Design review of a nanobody against a Campylobacterales carrier domain-containing protein

The target was a carrier domain-containing protein from Campylobacterales, and the sequence used may represent just one domain. The site was a mostly helical surface with a hydrophobic middle and polar and acidic loop residues to one side. Every statement about binding here came from a computed assessment of a modelled structure, and nothing was measured.

Target sequence: MTQHDFLAHIADAIQRDEPLTPDMPLDSIEEYDSLAIVSLIALFENLFAMQVSGNALHNCKSVSDIIALAQDKLEG

Starting nanobody: QLQLVESGGGLVQAGGSMRLSCAASRNIIDYAGGWHRQAPGKQRELVAKIEGDESKSADSVKGRFTISRDNTKNTVYLQMNSLKVEDTAVYYCAAIDLYTFDVYWGQGTQVTVSS

A model of the two together, with the target as the first chain:
Amino acid sequence: MTQHDFLAHIADAIQRDEPLTPDMPLDSIEEYDSLAIVSLIALFENLFAMQVSGNALHNCKSVSDIIALAQDKLEG
Amino acid sequence: QLQLVESGGGLVQAGGSMRLSCAASRNIIDYAGGWHRQAPGKQRELVAKIEGDESKSADSVKGRFTISRDNTKNTVYLQMNSLKVEDTAVYYCAAIDLYTFDVYWGQGTQVTVSS
């Protein structure tokens, strides 16, 4: 899957209606709260069979940091 | 280590109600709690969340599902009203430690809504 596809999956997982861009700071995203981390852990397992820790996601600062966790699984 | 056990699932007719329970193995004051669901062929999705005294339900179930918790019983609840066939799924309890960000899942409970 492409980076654009993954961004759409992230937005859906955190229940955000508006598109995400890689440069967006996570602290500017209202939907990105503690339970969003839980939803993203489920997303990584479902899409990539990856186990990602809550602490790794908590330490992300931008959407691009989340993308980087999946970099080896993404096309292009 | 926190253990979560869901109960209350089963078969229910459309338009009916059901209450799910998630019993935690210890005090849950320092956790945020949530319910997720996964229908066949779909990705797991958040249904409702609670942190402290604040709660929110997903748009797909807004007005029909209510999350609550009882800290004296270490239990999180999901009250499901006006159930629809599309609510059929395995429902998972989840919790995240607000200090360590460790995440815990229950094993899931099946909810089947028949027409």
């Amino acid at each position: 899957m492409t980076q654009h596809d993954f961004l759409a999956h992230i937005a859906d997982a955190i229940q955000r209606d508006e598109p995400l861009t890689p440069d967006m700071p996570l602290d500017s995203i209202e939907e990105y709260d503690s339970l969003a981390i839980v939803s993203l852990i489920a997303l990584f397992e479902n899409l990539f069979a990856m186990q990602v820790s809550g602490n790794a996601l908590h330490n992300c600062k931008s959407v691009s940091d989340i993308i980087a966790l999946a970099q080896d699984k993404l096309e292009g | 280590q926190l253990q979560l056990v869901e109960s209350g699932g089963g078969l229910v007719q459309a338009g009916g109600s059901m209450r799910l329970s998630c019993a935690a193995s210890r005090n849950i004051i320092d956790y945020a709690g949530g319910w997720h669901r996964q229908a066949p062929g779909k990705q797991r999705e958040l249904v409702a969340k609670i942190e402290g005294d604040e709660s929110k339900s997903a748009d797909s179930v807004k007005g029909r599902f209510t999350i609550s918790r009882d800290n004296t019983k270490n239990t999180v609840y999901l009250q499901m009203n006006s159930l629809k066939v599309e609510d059929t799924a395995v429902y998972y309890c989840a919790a995240i430690d607000l200090y360590t960000f460790d995440v815990y899942w229950g094993q899931g409970t099946q909810v089947t809504v028949s027409s």

Numbering runs sequentially along each chain and follows no antibody scheme. Target residues are always identified as such, and all others belong to the binder.

In the starting model, Ile96 of CDR3 lay against target Ser34, Ile37 and Val38, Val103 against target Val38 and Ile41, and Phe101 against target Gly54 and His58. From the framework, Trp105 covered target Val38 and Ala42, while His36 met target Val38 and hydrogen bonded to target Ser39. Gln43 rested on target Asn46, and Leu46 made a backbone hydrogen bond with target Gln15. Lys49 of CDR2 formed a salt bridge with target Asp33 and leaned on target Leu35. Asp59 sat near another negative charge, target Asp17.

The first design, combining Ala32Phe, Lys49His and Val103Trp, was predicted to leave the nanobody far less able to bind. Originally, Ala32 in CDR1 had grazed target Ser34 and Leu35, Lys49 had supplied the salt bridge, and Val103 had sat on the hydrophobic patch. The variant could not be placed reliably on the target, so its contacts were unknown. Added bulk and the loss of a positive charge were both plausible causes.

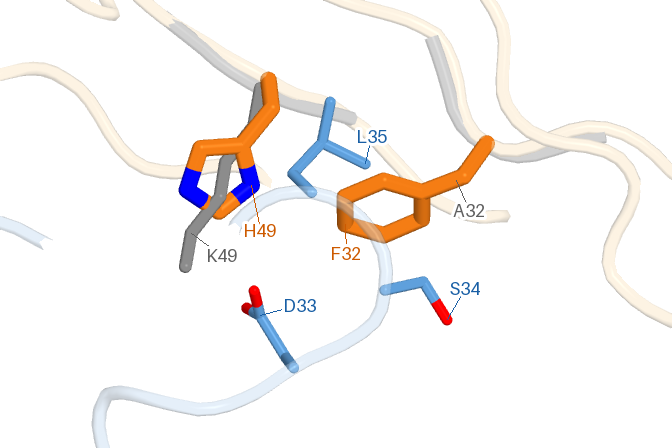
Lys49His and Ala32Phe are laid onto the earlier pose near target Asp33, Ser34 and Leu35, with old side chains gray, new ones orange and target residues blue. Here and below, any dashes link polar atoms that lie close in one sampled model; the text goes by what most predictions agree on, which may be fewer bonds.

With Ala32Gly, Gly33Asn and Glu54Val, the binder was expected to grip more tightly than the starting design. In CDR1, position 32 gave up its faint contact with target Ser34, and both 32 and 33 still brushed target Leu35. Position 54 in CDR2 had no consistent partner before or after. Removing a negative charge may have suited this acidic target, but the contacts did not explain the gain. This design became the current lead.

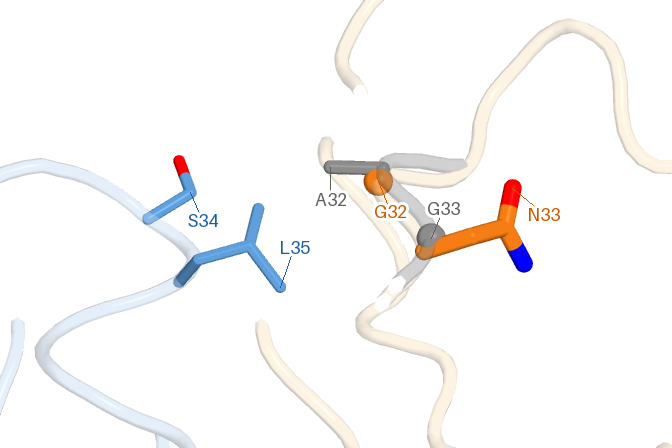
Ala32Gly and Gly33Asn are shown beside target Ser34 and Leu35.

The Asn33Gly, Val54Glu and Ser57Asp design was a weaker predicted binder than the current lead. It reversed two of the preceding mutations, with Gly33 still skimming target Leu35 and Glu54 still free of the target. Asp57 in CDR2 gained a slight contact with target Gln15, while Leu46 traded its hydrogen bond to that residue for simple packing. The reversions, the extra negative charge or the lost bond could each have mattered.

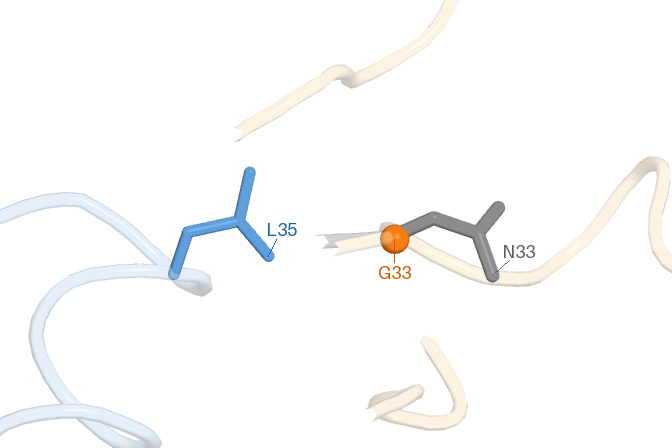
Asn33Gly is shown beside target Leu35.

Gly34Tyr alone was predicted to make the binder much less able to hold the target. The CDR1 glycine had only grazed target Leu35, whereas tyrosine pressed against target Leu35 and Val38. Leu46 also reached target Leu35, but lost its bond to target Gln15, and His36 lost its contacts with target Val38 and Ser39. The ring apparently made room for itself by displacing more useful framework interactions.

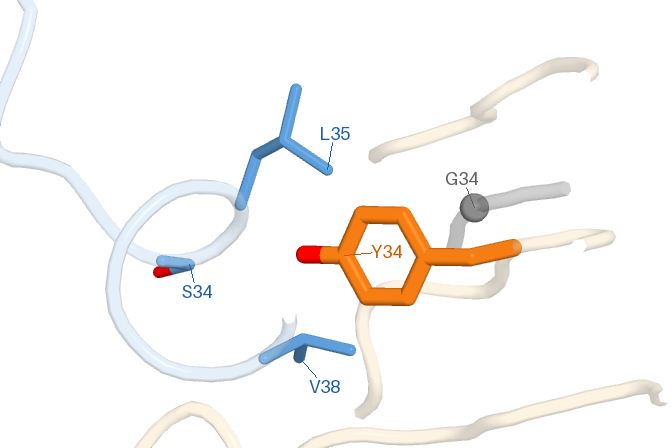
Gly34Tyr is shown with target Ser34, Leu35 and Val38.

Once Gly32Gln, Glu51Ser and Leu98Ser were made, the modelled grip was looser than that of the current lead. Gln32 hydrogen bonded to target Ser34 and settled against target Leu35, which Ile96 also reached. The serines lost the light contacts that Glu51 in CDR2 had made with target Ser34 and Leu35, and Leu98 in CDR3 with target Ser34. The added contacts did not bring a net gain, and no single mutation could be blamed.

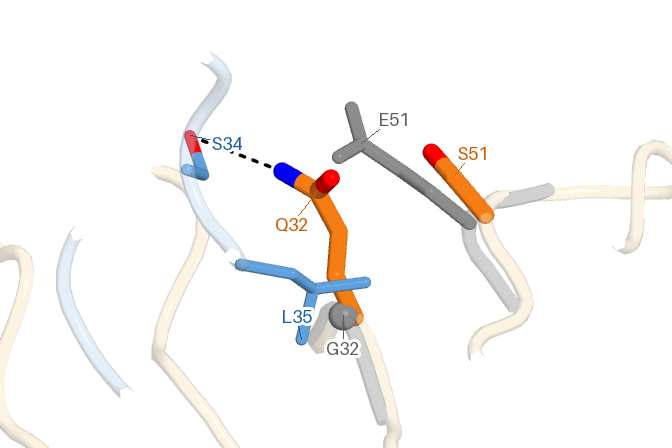
Gly32Gln and Glu51Ser are shown with target Ser34 and Leu35.

The Phe101Ser design was computed to be a far weaker binder. Serine stayed against target Gly54 and His58 and added a hydrogen bond to the histidine. Elsewhere, Arg44 gained a backbone hydrogen bond with target Asn46, while Leu46 lost its own with target Gln15. A small hydroxyl group probably could not replace the broad nonpolar surface of the phenyl ring.

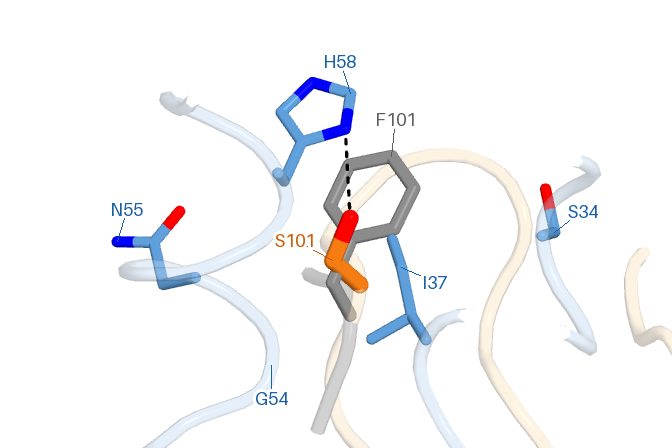
Phe101Ser is shown with target Gly54, Asn55 and His58.

Val103Trp, this time alone, was predicted to leave the nanobody far less able to bind. Valine had contacted target Val38 and Ile41, but tryptophan kept only the latter. His36 came away from target Val38, and the Leu46 hydrogen bond disappeared. Glu51 gained a bond to target Ser34 but approached the like charge of target Asp33. The indole seemed too large to let the surrounding interface sit as before.

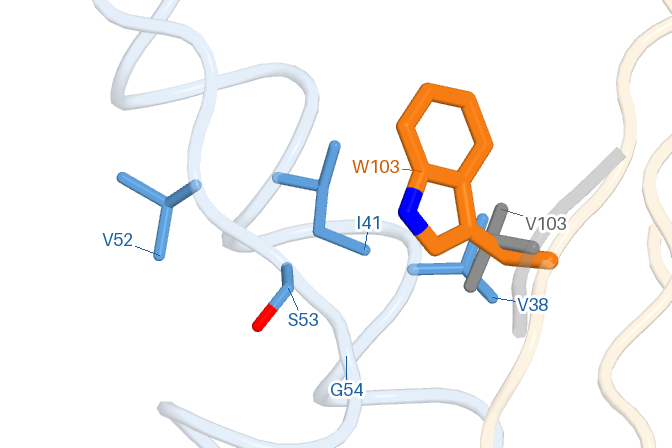
Val103Trp is shown with target Val38, Ile41 and Val52 through Gly54.

With Val54Ser, Ser57Tyr and Phe101Trp, the binder was expected to grip much more loosely. Position 54 remained without a partner, and Tyr57 just reached target Gln15. Trp101 kept target His58 and hydrogen bonded to it, but exchanged target Gly54 for target Ser34. Arg44 and Glu51 gained hydrogen bonds as Leu46 lost its own. The larger ring may have fitted poorly, although its effect was not isolated.

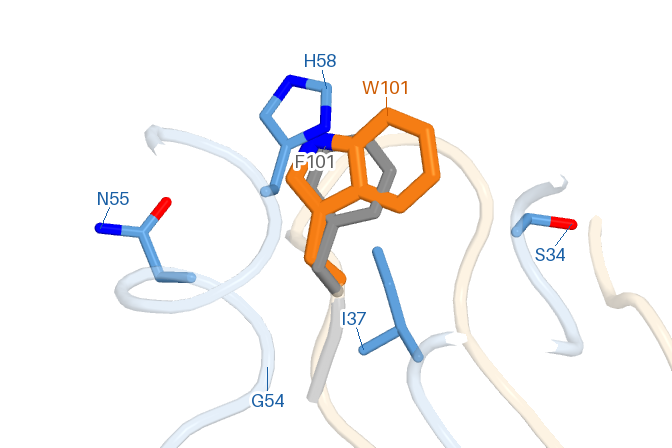
Phe101Trp is shown with target Ser34, Gly54 and His58.

The Gly32Val, Ile96Phe and Phe101Ile design was a far weaker predicted binder than the current lead. No trustworthy arrangement of the complex emerged. Ile96 had fitted against target Ser34, Ile37 and Val38, where a rigid ring might have been too bulky. However, the design also removed the aromatic ring beside target His58 and added a branched side chain near target Leu35.

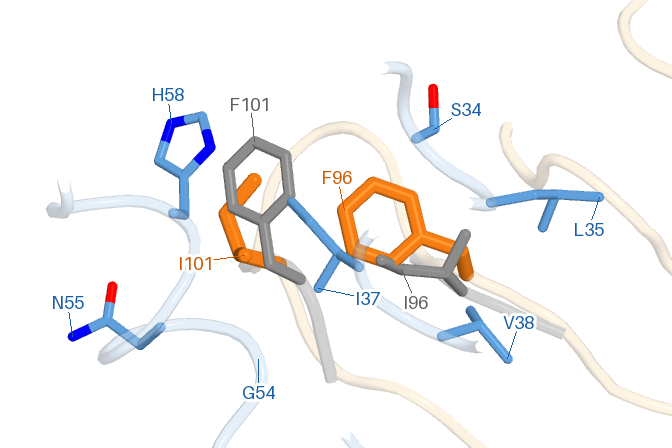
Ile96Phe and Phe101Ile are shown with target Ser34, Ile37, Val38, Gly54 and His58.

Asn33Gly, Ser55Thr and Ser57Ala together were predicted to leave the binder much less able to engage the target. Local changes were small: Gly33 still brushed target Leu35, position 55 in CDR2 stayed out of contact, and Ala57 lightly met target Gln15. Elsewhere, despite some added packing, the hydrogen bonds from His36 to target Ser39 and from Leu46 to target Gln15 both vanished. This suggested that peripheral mutations could disturb how the framework sat.

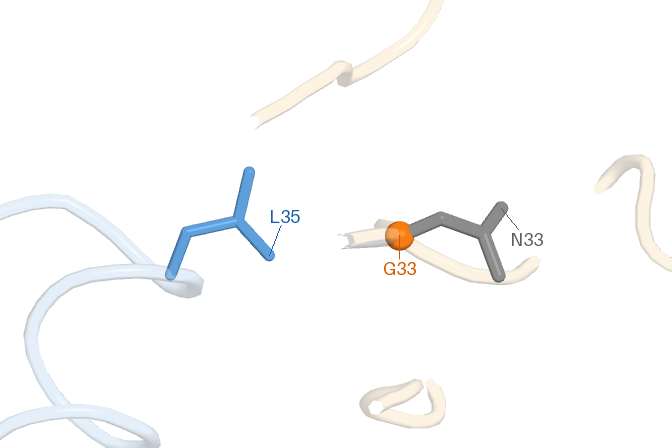
Asn33Gly is shown next to target Leu35.

Once Phe101Gln was made, the computed grip was far looser. Glutamine lay against target Gly54 and His58 just as phenylalanine had, and Leu46 added packing with target Gln15. Since no partner was lost, the likely difference was chemical, with a flexible polar amide substituting poorly for a flat hydrophobic ring.

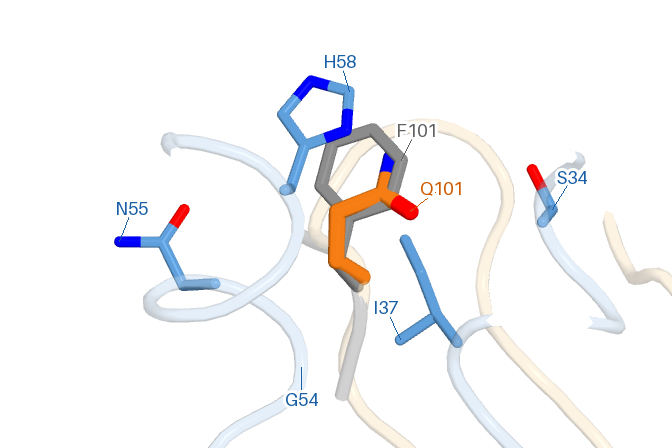
Phe101Gln is shown with target Gly54, Asn55 and His58.

The Ile50Phe design was predicted to be a stronger binder than the current lead. Ile50 in CDR2 had made a glancing contact with target Leu35, whereas Phe50 had no lasting contact, and the other interactions were unchanged. The ring may have helped to support the neighbouring Lys49 or the loop, but the contacts offered no explanation. This design became the current lead.

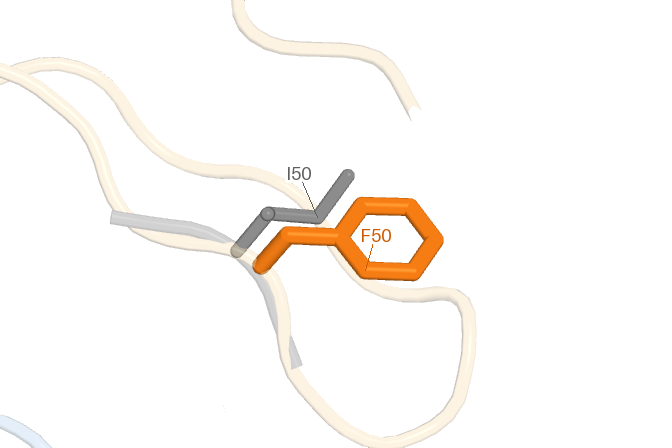
Ile50Phe is shown with no target residue close enough to be drawn.

Gly32Ile, Ile96Asn and Phe101Tyr were together predicted to leave the nanobody far less able to bind. The position of this variant on the target was too uncertain to interpret. Asn96 put a polar amide where isoleucine had covered target Ile37 and Val38, a plausible penalty. It could not be separated from the extra bulk at 32 or the added hydroxyl at 101.

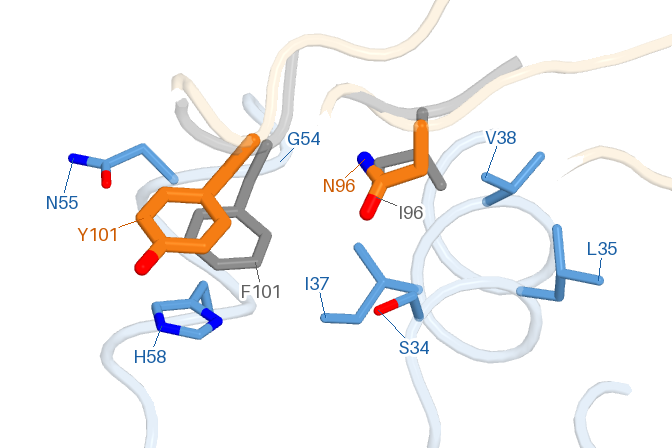
Phe101Tyr and Ile96Asn are shown with target Ile37, Val38, Gly54 and His58.

With Phe101Asn, the binder was expected to hold the target more loosely than the current lead did. Asparagine retained target Gly54 and His58 and added both packing and a hydrogen bond with target Asn55. Thr100 gained a backbone bond to the same residue, and Glu51 settled against target Leu35. Even this richer polar network apparently failed to make up for the ring.

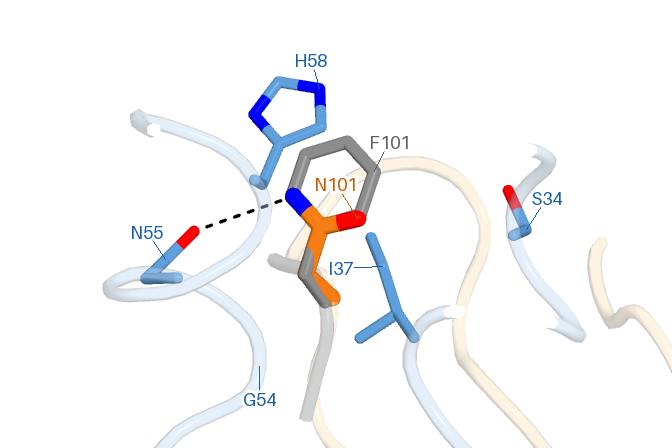
Phe101Asn is shown with target Gly54, Asn55 and His58.

The Val103Ala design was modelled as a weaker binder. Alanine scarcely reached target Val38 and Ile41, both of which valine had covered, and His36 again lost target Val38. Taken with the tryptophan result, this suggested that the position needed a medium-sized hydrophobic side chain.

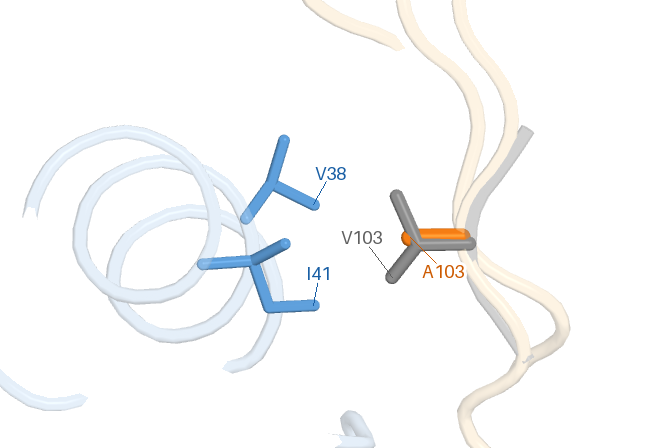
Val103Ala is shown with target Val38 and Ile41.

The combination of Ile96Met, Phe101Ser and Val103Tyr was predicted to leave the binder far less able to attach, and it yielded no dependable model of the complex. It replaced the CDR3 side chains that had covered target Ile37, Val38, Ile41 and His58. Phe101Ser had already been costly alone, and tyrosine may have crowded position 103, so little could be concluded about methionine.

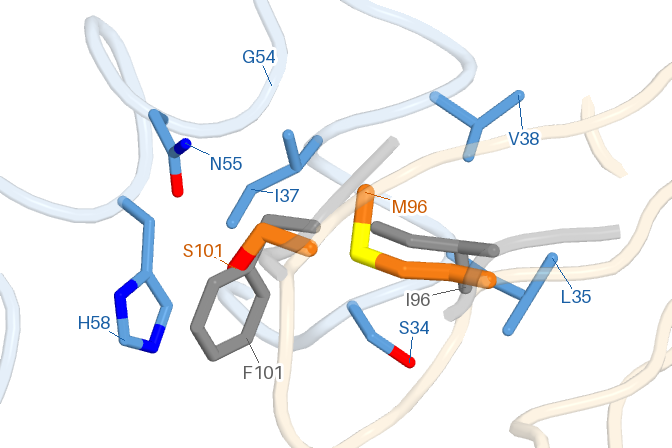
Ile96Met and Phe101Ser are shown with target Ile37, Val38, Gly54 and His58.

Once Asn33Ile, Thr100Asn and Phe101Leu were made, the predicted grip was much looser. Position 33 still skimmed target Leu35, and position 100 in CDR3 still skimmed target Asn55. Leu101 kept target Gly54 and His58 and added target Asn55, so the contacts did not account for the drop. Hydrophobicity without a ring may have been insufficient at 101, but either accompanying mutation could have contributed.

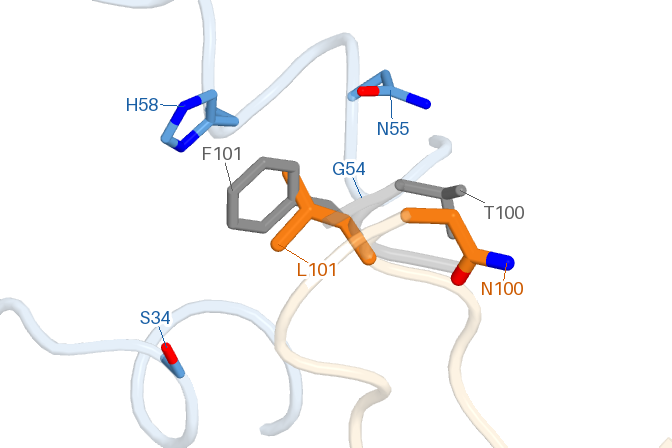
Phe101Leu and Thr100Asn are shown with target Gly54, Asn55 and His58.

The best design overall carried Ala32Gly, Gly33Asn, Ile50Phe and Glu54Val, and was predicted to bind far better than the start. Its confidently modelled interface preserved the main starting contacts and added Arg44 against target Ala42.

Final sequence: QLQLVESGGGLVQAGGSMRLSCAASRNIIDYGNGWHRQAPGKQRELVAKFEGDVSKSADSVKGRFTISRDNTKNTVYLQMNSLKVEDTAVYYCAAIDLYTFDVYWGQGTQVTVSS

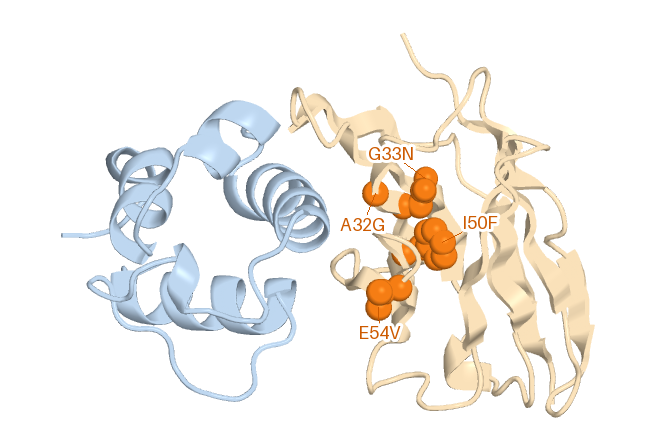
The whole final complex is shown with the target pale blue, the binder pale orange and the side chains that differ from the start as orange spheres.

The predictions favored a binder that covered target Ile37, Val38 and Ile41 with closely fitting hydrophobic side chains. Valine was preferred at 103 over both a smaller and a much larger residue. Isoleucine remained the choice at 96, although it was only ever replaced alongside other mutations. At 101, phenylalanine against target Gly54 and His58 outperformed every polar replacement tested alone, even those that added hydrogen bonds.

Around that core, the favored designs kept His36 on target Val38 and Ser39, the Leu46 backbone bond to target Gln15, Trp105 on target Val38 and Ala42, and Lys49 paired with target Asp33, though none of these was tested in isolation. The predicted gains came from CDR1 and CDR2 positions with little or no direct contact, but other changes in those loops were costly. The predictions argued against large rings at 34 and 103, polar residues at 101, and new contacts made at the expense of the framework's existing ones.